User: The target is ATP phosphoribosyltransferase from Gammaproteobacteria: MIKKIVSRINSVIEASDSKYIMFNADSKDIESLVDLLPAAESPTVIPLANKNKVAIHSVCKEEIFWETIEALKFQGASSILVLPIEKLAH

The starting design is a 68-residue minibinder: SAELREQLANAKENLKDYKESLAQAEREARENGGDDPEIQATIALLRASISITTRAIRYLERQIAAAS

Co-folded model of the target and the binder:
């Protein structure tokens, strides 16, 4: 009972702090780009029609600063979006 | 608000790319017998990505409207 209540509270806290990031990249750059993401949880790699390209979606449990955005661009990421994850729920 | 409009443009471009990729993956599934689990996983990921990106577009449009 108590563990269930604590787990529920922790889920709300994590959701309120988390960011959803999405961007496109060359498939060869996946590992280097994922390494730049702060506190990323299980990044999702999505194949695109161009076989050399992927989309990368990730939940990051920390704030994503402009320096991180610029580093992602330098490593080849494009079409970068960062959104509060609670605004994408439901 | 230039930042919000840039994000909206990026989201719309991403949505277009996902829809094109989904159409191609669905065609490949039909041409290859439909049973390849990698193609089916790709289709599922693309459908989820379209759903998330559609929600992102709605959010960004609301933010732009609120700022005007």
């Amino acid at each position: 009972m108590i563990k269930k209540i604590v787990s529920r509270i922790n889920s709300v806290i994590e959701a309120s702090d988390s960011k959803y990031i999405m961007f496109n990249a060359d498939s060869k750059d996946i590992e280097s780009l994922v390494d730049l993401l702060p506190a990323a949880e299980s990044p999702t790699v999505i194949p695109l029609a161009n076989k050399n390209k992927v989309a990368i979606h990730s939940v990051c449990k920390e704030e994503i600063f402009w320096e991180t955005i610029e580093a992602l661009k330098f490593q080849g990421a494009s079409s970068i979006l960062v959104l509060p994850i609670e605004k994408l729920a439901h | 608000s230039a930042e919000l409009r840039e994000q909206l443009a990026n989201a719309k471009e991403n949505l277009k790319d996902y829809k094109e990729s989904l159409a191609q993956a669905e065609r490949e599934a039909r041409e290859n017998g439909g049973d390849d689990p990698e193609i089916q996983a790709t289709i599922a990921l693309l459908r989820a990505s379209i759903s998330i990106t559609t929600r992102a577009i709605r959010y960004l449009e609301r933010q732009i409207a609120a700022a005007s």

Where do they meet?

Reply: Two binder helices lie across the target's strands and adjoining loops. Helix 1 reaches target L48, A49, H57 and S79 to L81, while helix 2 covers target Y20, I46, P47 and L83. All structures and binding changes here are computed predictions, with nothing measured in the lab.

User: On binder helix 2, I52 rests against target Y20, and L60 against target L83. What's the verdict on I52Y with L60I?

Reply: Unfavourable, with weaker predicted binding. Y52 still meets target Y20, but I60 only grazes target L81. Binder Y18 gains target M22, while A11 loses target L81 and E28 loses its salt bridge to target K51. The helices may sit differently, though neither substitution can be blamed alone.

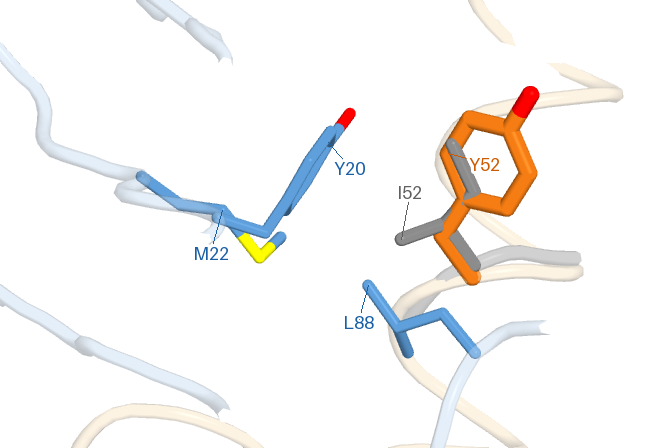
I52Y near target Y20, M22 and L88, with the old side chain gray, the new one orange and target residues blue. These views use one predicted model apiece and draw its polar contacts as dashes; the discussion ignores those that don't recur across predictions.

User: On the same helix, A48 has no stable contact, and S49 brushes target I46 and H57. Give me a call on A48R with S49G: keep, cut, or indifferent?

Reply: Keep; predicted binding improves, making this design the current lead. R48 has no regular partner either, and G49 brushes the same residues, so the contacts don't explain the gain.

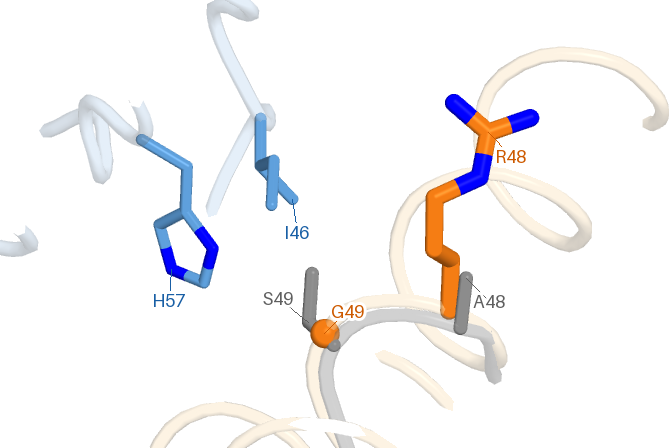
S49G and A48R, with target I46 and H57.

User: Binder T42, on helix 2, sits against target P47. Should T42F go into the affinity-maturation round?

Reply: No; it is predicted to undermine binding severely. The binder can't be placed reliably, leaving no new contacts to interpret. Possibly a phenyl ring is too large for the space threonine occupies.

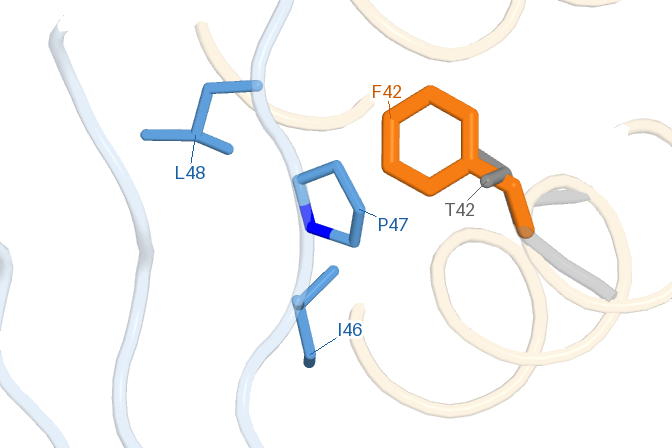
T42F overlaid on the earlier design's pose, with target I46, P47 and L48.

User: Further along helix 2, A56 lightly touches target L83 and L88, while R58 has no lasting contact. Should I expect A56V with R58H to leave binding intact, or change it?

Reply: Expect a change for the worse. V56 settles against target L83, H58 stays unengaged, and binder Y59 loses target P84. Branched valine may fit or support the helix less well than alanine, but R58H could also contribute.

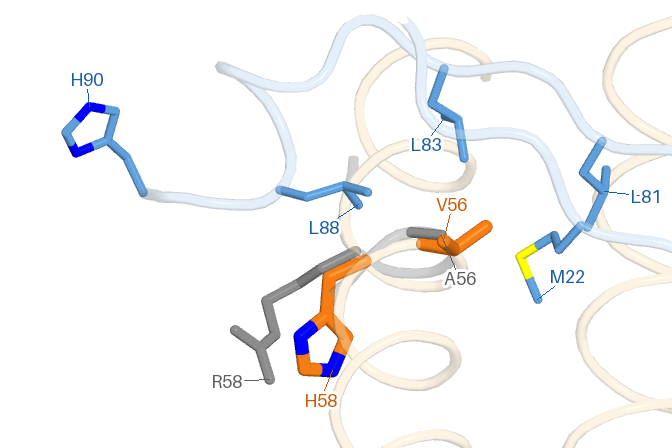
A56V and R58H, with target L81, L83, L88 and H90.

User: In the current lead, binder L60 just skims target L81 and L83. Is L60G worth pursuing?

Reply: No, it is predicted to bind far worse. G60 makes no stable contact, and binder R55 and Y59 lose packing against target L88 and L83, respectively. The hydrogen bond to target N24 passes from binder N14 to D17. Leucine probably supports this end of helix 2 in a way flexible glycine cannot.

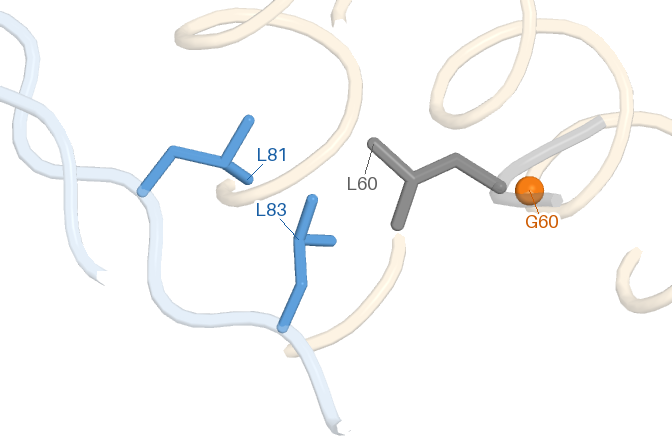
L60G beside target L81 and L83.

User: Binder Y59 lies against target L83, P84 and K87, a turn from A56 and its light contacts. Is A56V with Y59H a gain or a loss, in your view?

Reply: Seemingly a large loss, as modelled. Both new residues meet target L83, and H59 retains target K87 but not P84. Binder R55 loses its packing against target L88. Both designs containing A56V fare worse, which casts suspicion on valine without isolating it.

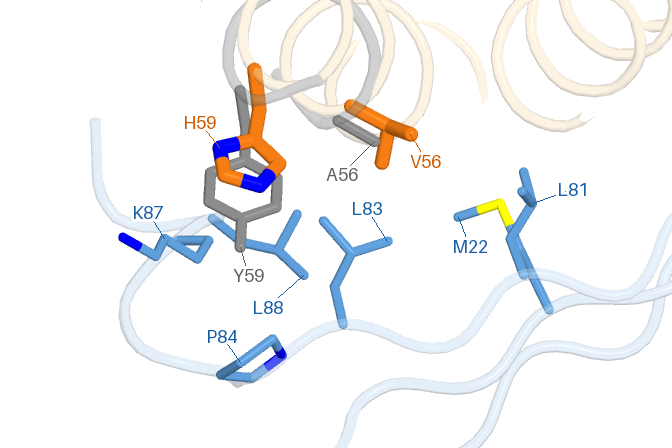
Y59H and A56V, with target L83, P84, K87 and L88.

User: On helix 1, binder S21 contacts target L48 and A49, hydrogen-bonding to the latter's backbone. L60 still skims target L81 and L83. What's the verdict on S21R with L60I?

Reply: Unfavourable; computed binding weakens. R21 adds target P47 and moves its hydrogen bond to the backbone of target L48, while I60 leans on target L81. Small serine may suit this loop better, but L60I also appears in an earlier losing pair.

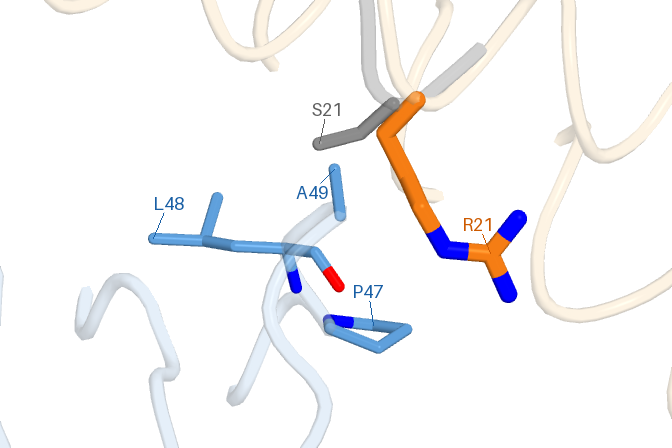
S21R beside target P47, L48 and A49.

User: Binder Y18, on helix 1, nestles against target L48, A55 and H57, and hydrogen-bonds to that histidine. Y18I: keep, cut, or indifferent?

Reply: Cut; predicted binding worsens. I18 hardly reaches target L48 and H57, and binder Y59 loses target P84. Isoleucine is hydrophobic, but probably cannot replace tyrosine's reach and hydroxyl.

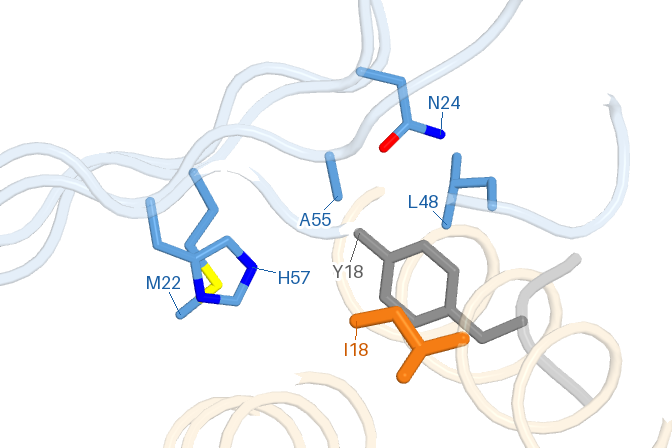
Y18I among target M22, N24, L48, A55 and H57.

User: Serine has a hydroxyl, like the one binder Y18 offers target H57. Should Y18S go into affinity maturation?

Reply: No; it is expected to undermine binding. S18 has no persistent contact, and binder R55 loses packing against target L88. As with Y18I, binder D17 replaces N14 as the partner of target N24. Together, these designs suggest the ring both fills space and positions the hydroxyl.

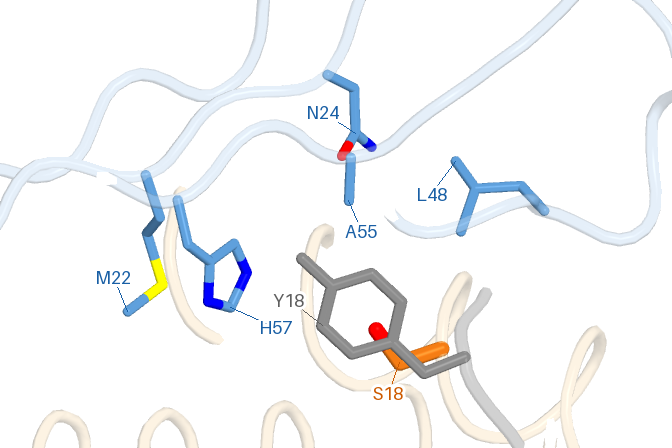
Y18S among target M22, N24, L48, A55 and H57.

User: Back at binder L60, with its light touch on target L81 and L83, should I expect L60P to leave binding intact, or change it?

Reply: Change it for the worse, by prediction. P60 is disengaged, and the same contacts disappear as with glycine, although binder L45 gains target T44 and I52 gains target L88. Proline also tends to disrupt helices, consistent with a supporting role for leucine.

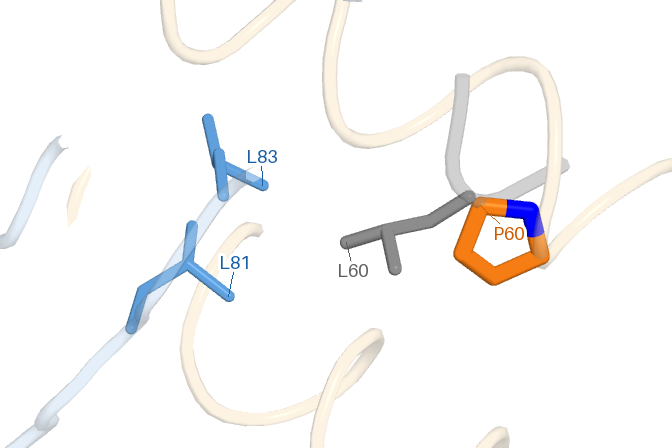
L60P beside target L81 and L83.

User: Binder E3, at the start of helix 1, has no regular target partner. Is E3W worth pursuing?

Reply: Yes, it is predicted to bind better, and joins A48R and S49G in the current lead. W3 lies against target W66 and I69. Binder E6 gains a salt bridge to target K73, Q7 a hydrogen bond to the backbone of target V82, and N14 one to target S79. The large indole likely anchors the helix on a previously unused hydrophobic patch.

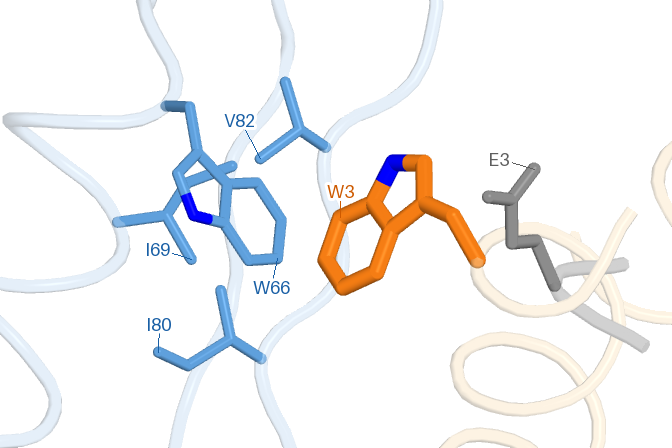
E3W with target W66, I69, I80 and V82.

User: Binder N14, midway along helix 1, hydrogen-bonds to target N24 and S79, while Y59 contacts target L83, P84 and K87. Is N14L with Y59K a gain or a loss?

Reply: A predicted gain, and both enter the current lead. L14 fits against target M22, F23, S79 and L81, whereas K59 merely grazes target K87. Binder D17 now hydrogen-bonds to target N24, and Q7 to the backbone of target I80. Binder W3 loses target I69, and R55 loses target L88. Burying leucine on a largely nonpolar surface plausibly outweighs the losses, though the substitutions' effects aren't separated.

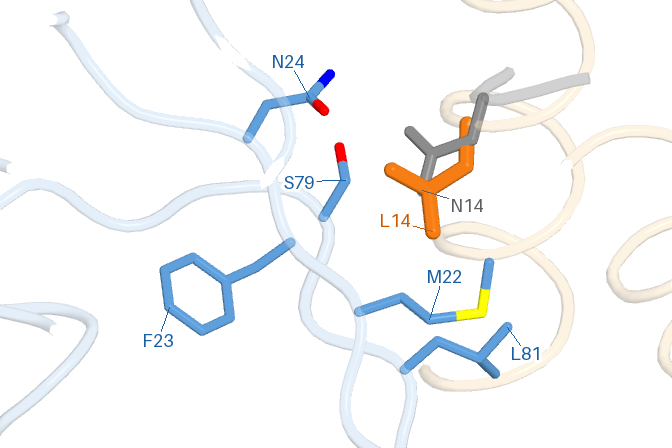
N14L among target M22, F23, N24, S79 and L81.

User: One turn earlier, binder N10 touches target S79 and I80, hydrogen-bonding to the latter's backbone. What's the verdict on N10I?

Reply: Unfavourable, with weaker modelled binding. I10 keeps only target S79, and binder E6's salt bridge and Q7's hydrogen bonds disappear. Isoleucine's side chain cannot hydrogen-bond, so asparagine's amide probably helps align this polar network.

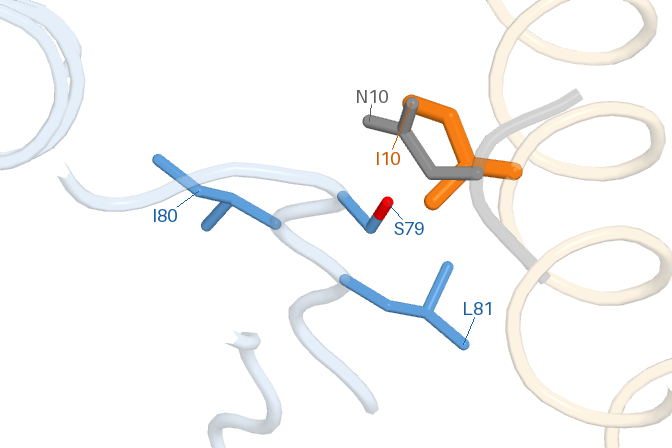
N10I beside target S79, I80 and L81.

User: On binder helix 2, L46 rests on target I46, and Q63 has no stable contact. Your call on L46R with Q63H: keep, cut, or indifferent?

Reply: Cut; predicted binding worsens sharply. R46 keeps target I46 and hydrogen-bonds to the backbone of target P47, while H63 brushes target K87. Binder S21 abandons target A49 for P47, and binder T42 loses that proline. Arginine may disturb the fit along this loop, though Q63H's share is unknown.

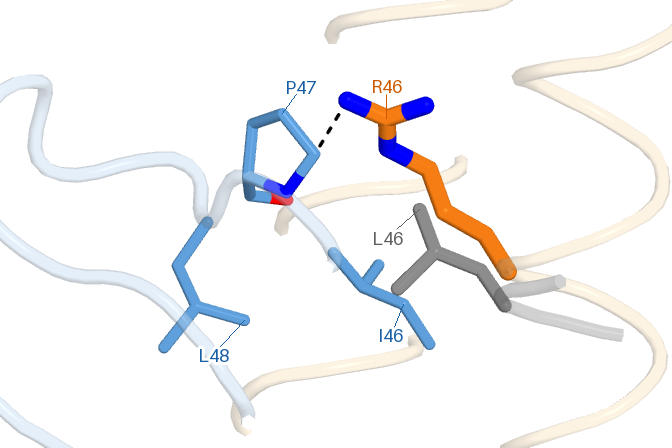
L46R beside target I46, P47 and L48.

User: Binder K59 only grazes target K87. Should K59R go into affinity maturation?

Reply: Optional; predicted binding seems unaffected, so the current lead keeps lysine. R59 grazes target L83 instead, and binder T42 loses target P47. Both long, positive side chains appear marginal to the interface.

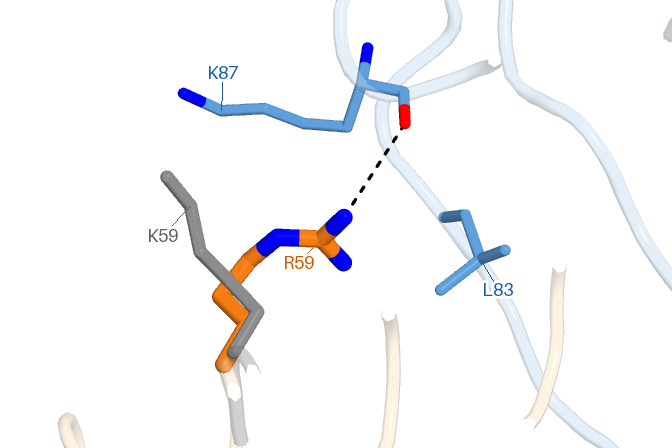
K59R near target L83 and K87.

User: On binder helix 1, A11 sits against target L81, and E13 skims target S79. Should I expect A11V with E13D to leave binding intact, or change it?

Reply: Expect a large change for the worse. Both positions keep their partners, but binder W3 loses target W66, and Q7 loses its hydrogen bonds to target I80 and V82. Valine's bulk might lift the helix, or aspartate might destabilise it.

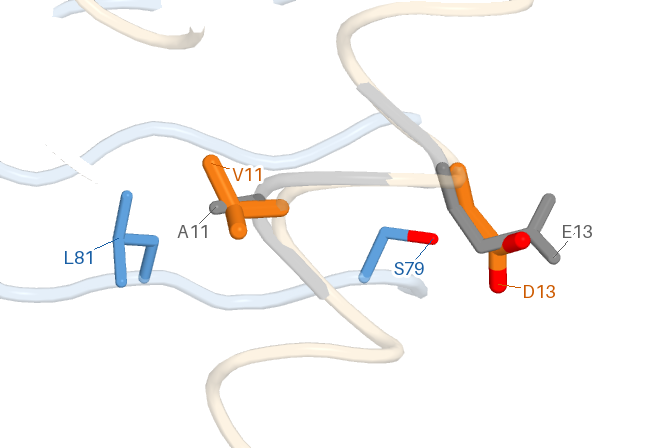
A11V and E13D, with target S79 and L81.

User: Binder T53, on helix 2, contacts target M22. Is T53I worth pursuing?

Reply: No, it is modelled to bind worse. I53 still meets target M22, but binder Y18 loses target L48 and T42 loses target P47. The larger side chain may nudge other contacts out of place.

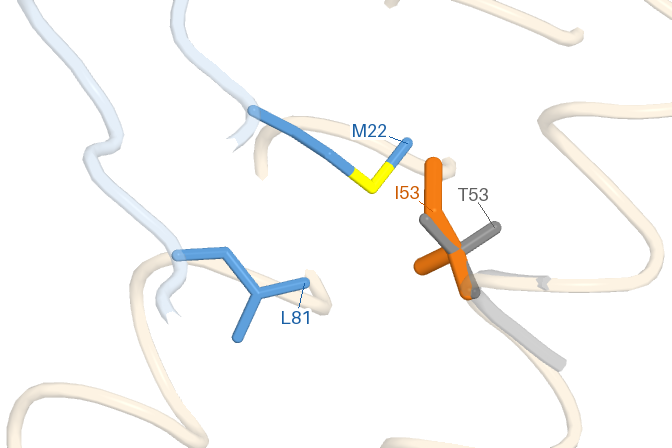
T53I near target M22 and L81.

User: Binder E20, on helix 1, just reaches target A49. Would you call E20H a gain or a loss?

Reply: Seemingly neither; predicted binding is a wash, and the current lead stands. H20 sits more fully against target A49, but this contact probably buries too little to matter.

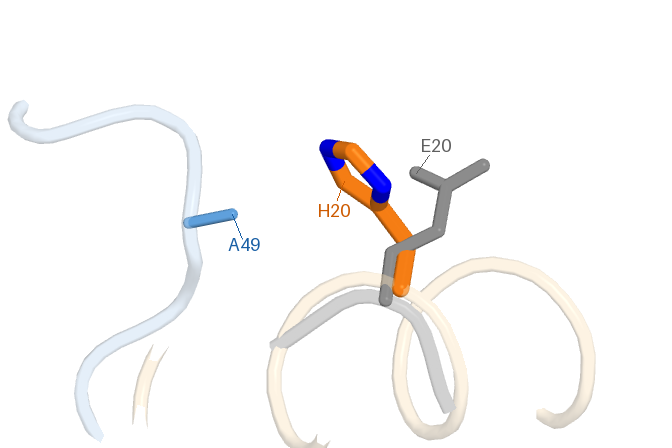
E20H beside target A49.

User: Binder L45, on helix 2, lies across target T44 and I46. What's the verdict on L45W?

Reply: Neutral. Predicted binding is about unchanged, so leucine stays. W45 covers the same residues, while binder Y18 loses packing against target H57. There seems to be room for bulk here, but no reward.

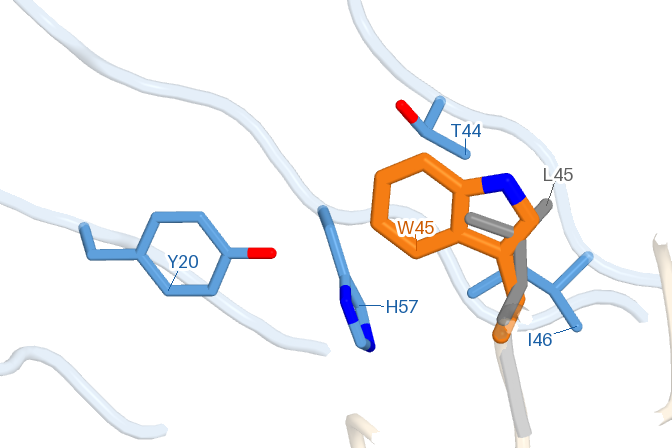
L45W with target Y20, T44, I46 and H57.

User: Which design is best overall?

Reply: The one carrying E3W, N14L, A48R, S49G and Y59K, with a confidently modelled interface and far better predicted binding than the start: SAWLREQLANAKELLKDYKESLAQAEREARENGGDDPEIQATIALLRRGISITTRAIRKLERQIAAAS

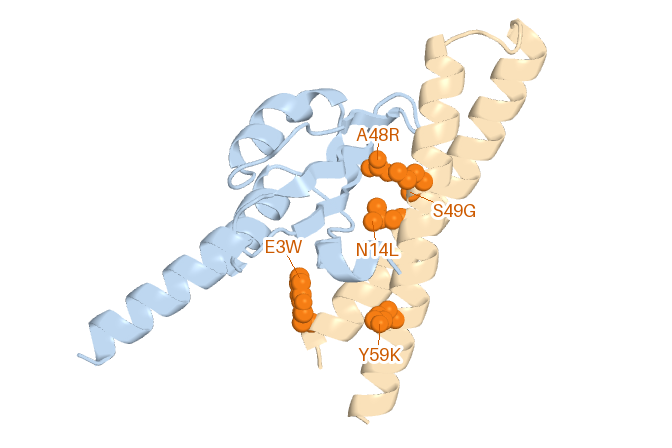
The final complex, with the target pale blue, the binder pale orange and side chains that differ from the start as orange spheres.

User: What does this target want from a binder?

Reply: On helix 1, the predictions favour hydrophobic anchors with polar contacts between them. Binder W3 against target W66 is the only gain traced to a single substitution. L14 over target M22, F23 and L81 is a likely second anchor, and Y18 supplies a ring and hydroxyl for target H57. The amides of binder Q7 and N10 bond to the target's backbone around I80, while E6 pairs with target K73 and D17 with target N24.

On helix 2, they favour moderate sizes: T42 at target P47, L46 at target I46 and T53 at target M22, with L60 as probable support. They disfavour added bulk at binder positions 42 and 53, glycine or proline at 60, and losing N10's amide or Y18's ring. On the less certain evidence of paired substitutions, they also favour keeping alanine at 11 and 56 and avoiding arginine at 21 and 46.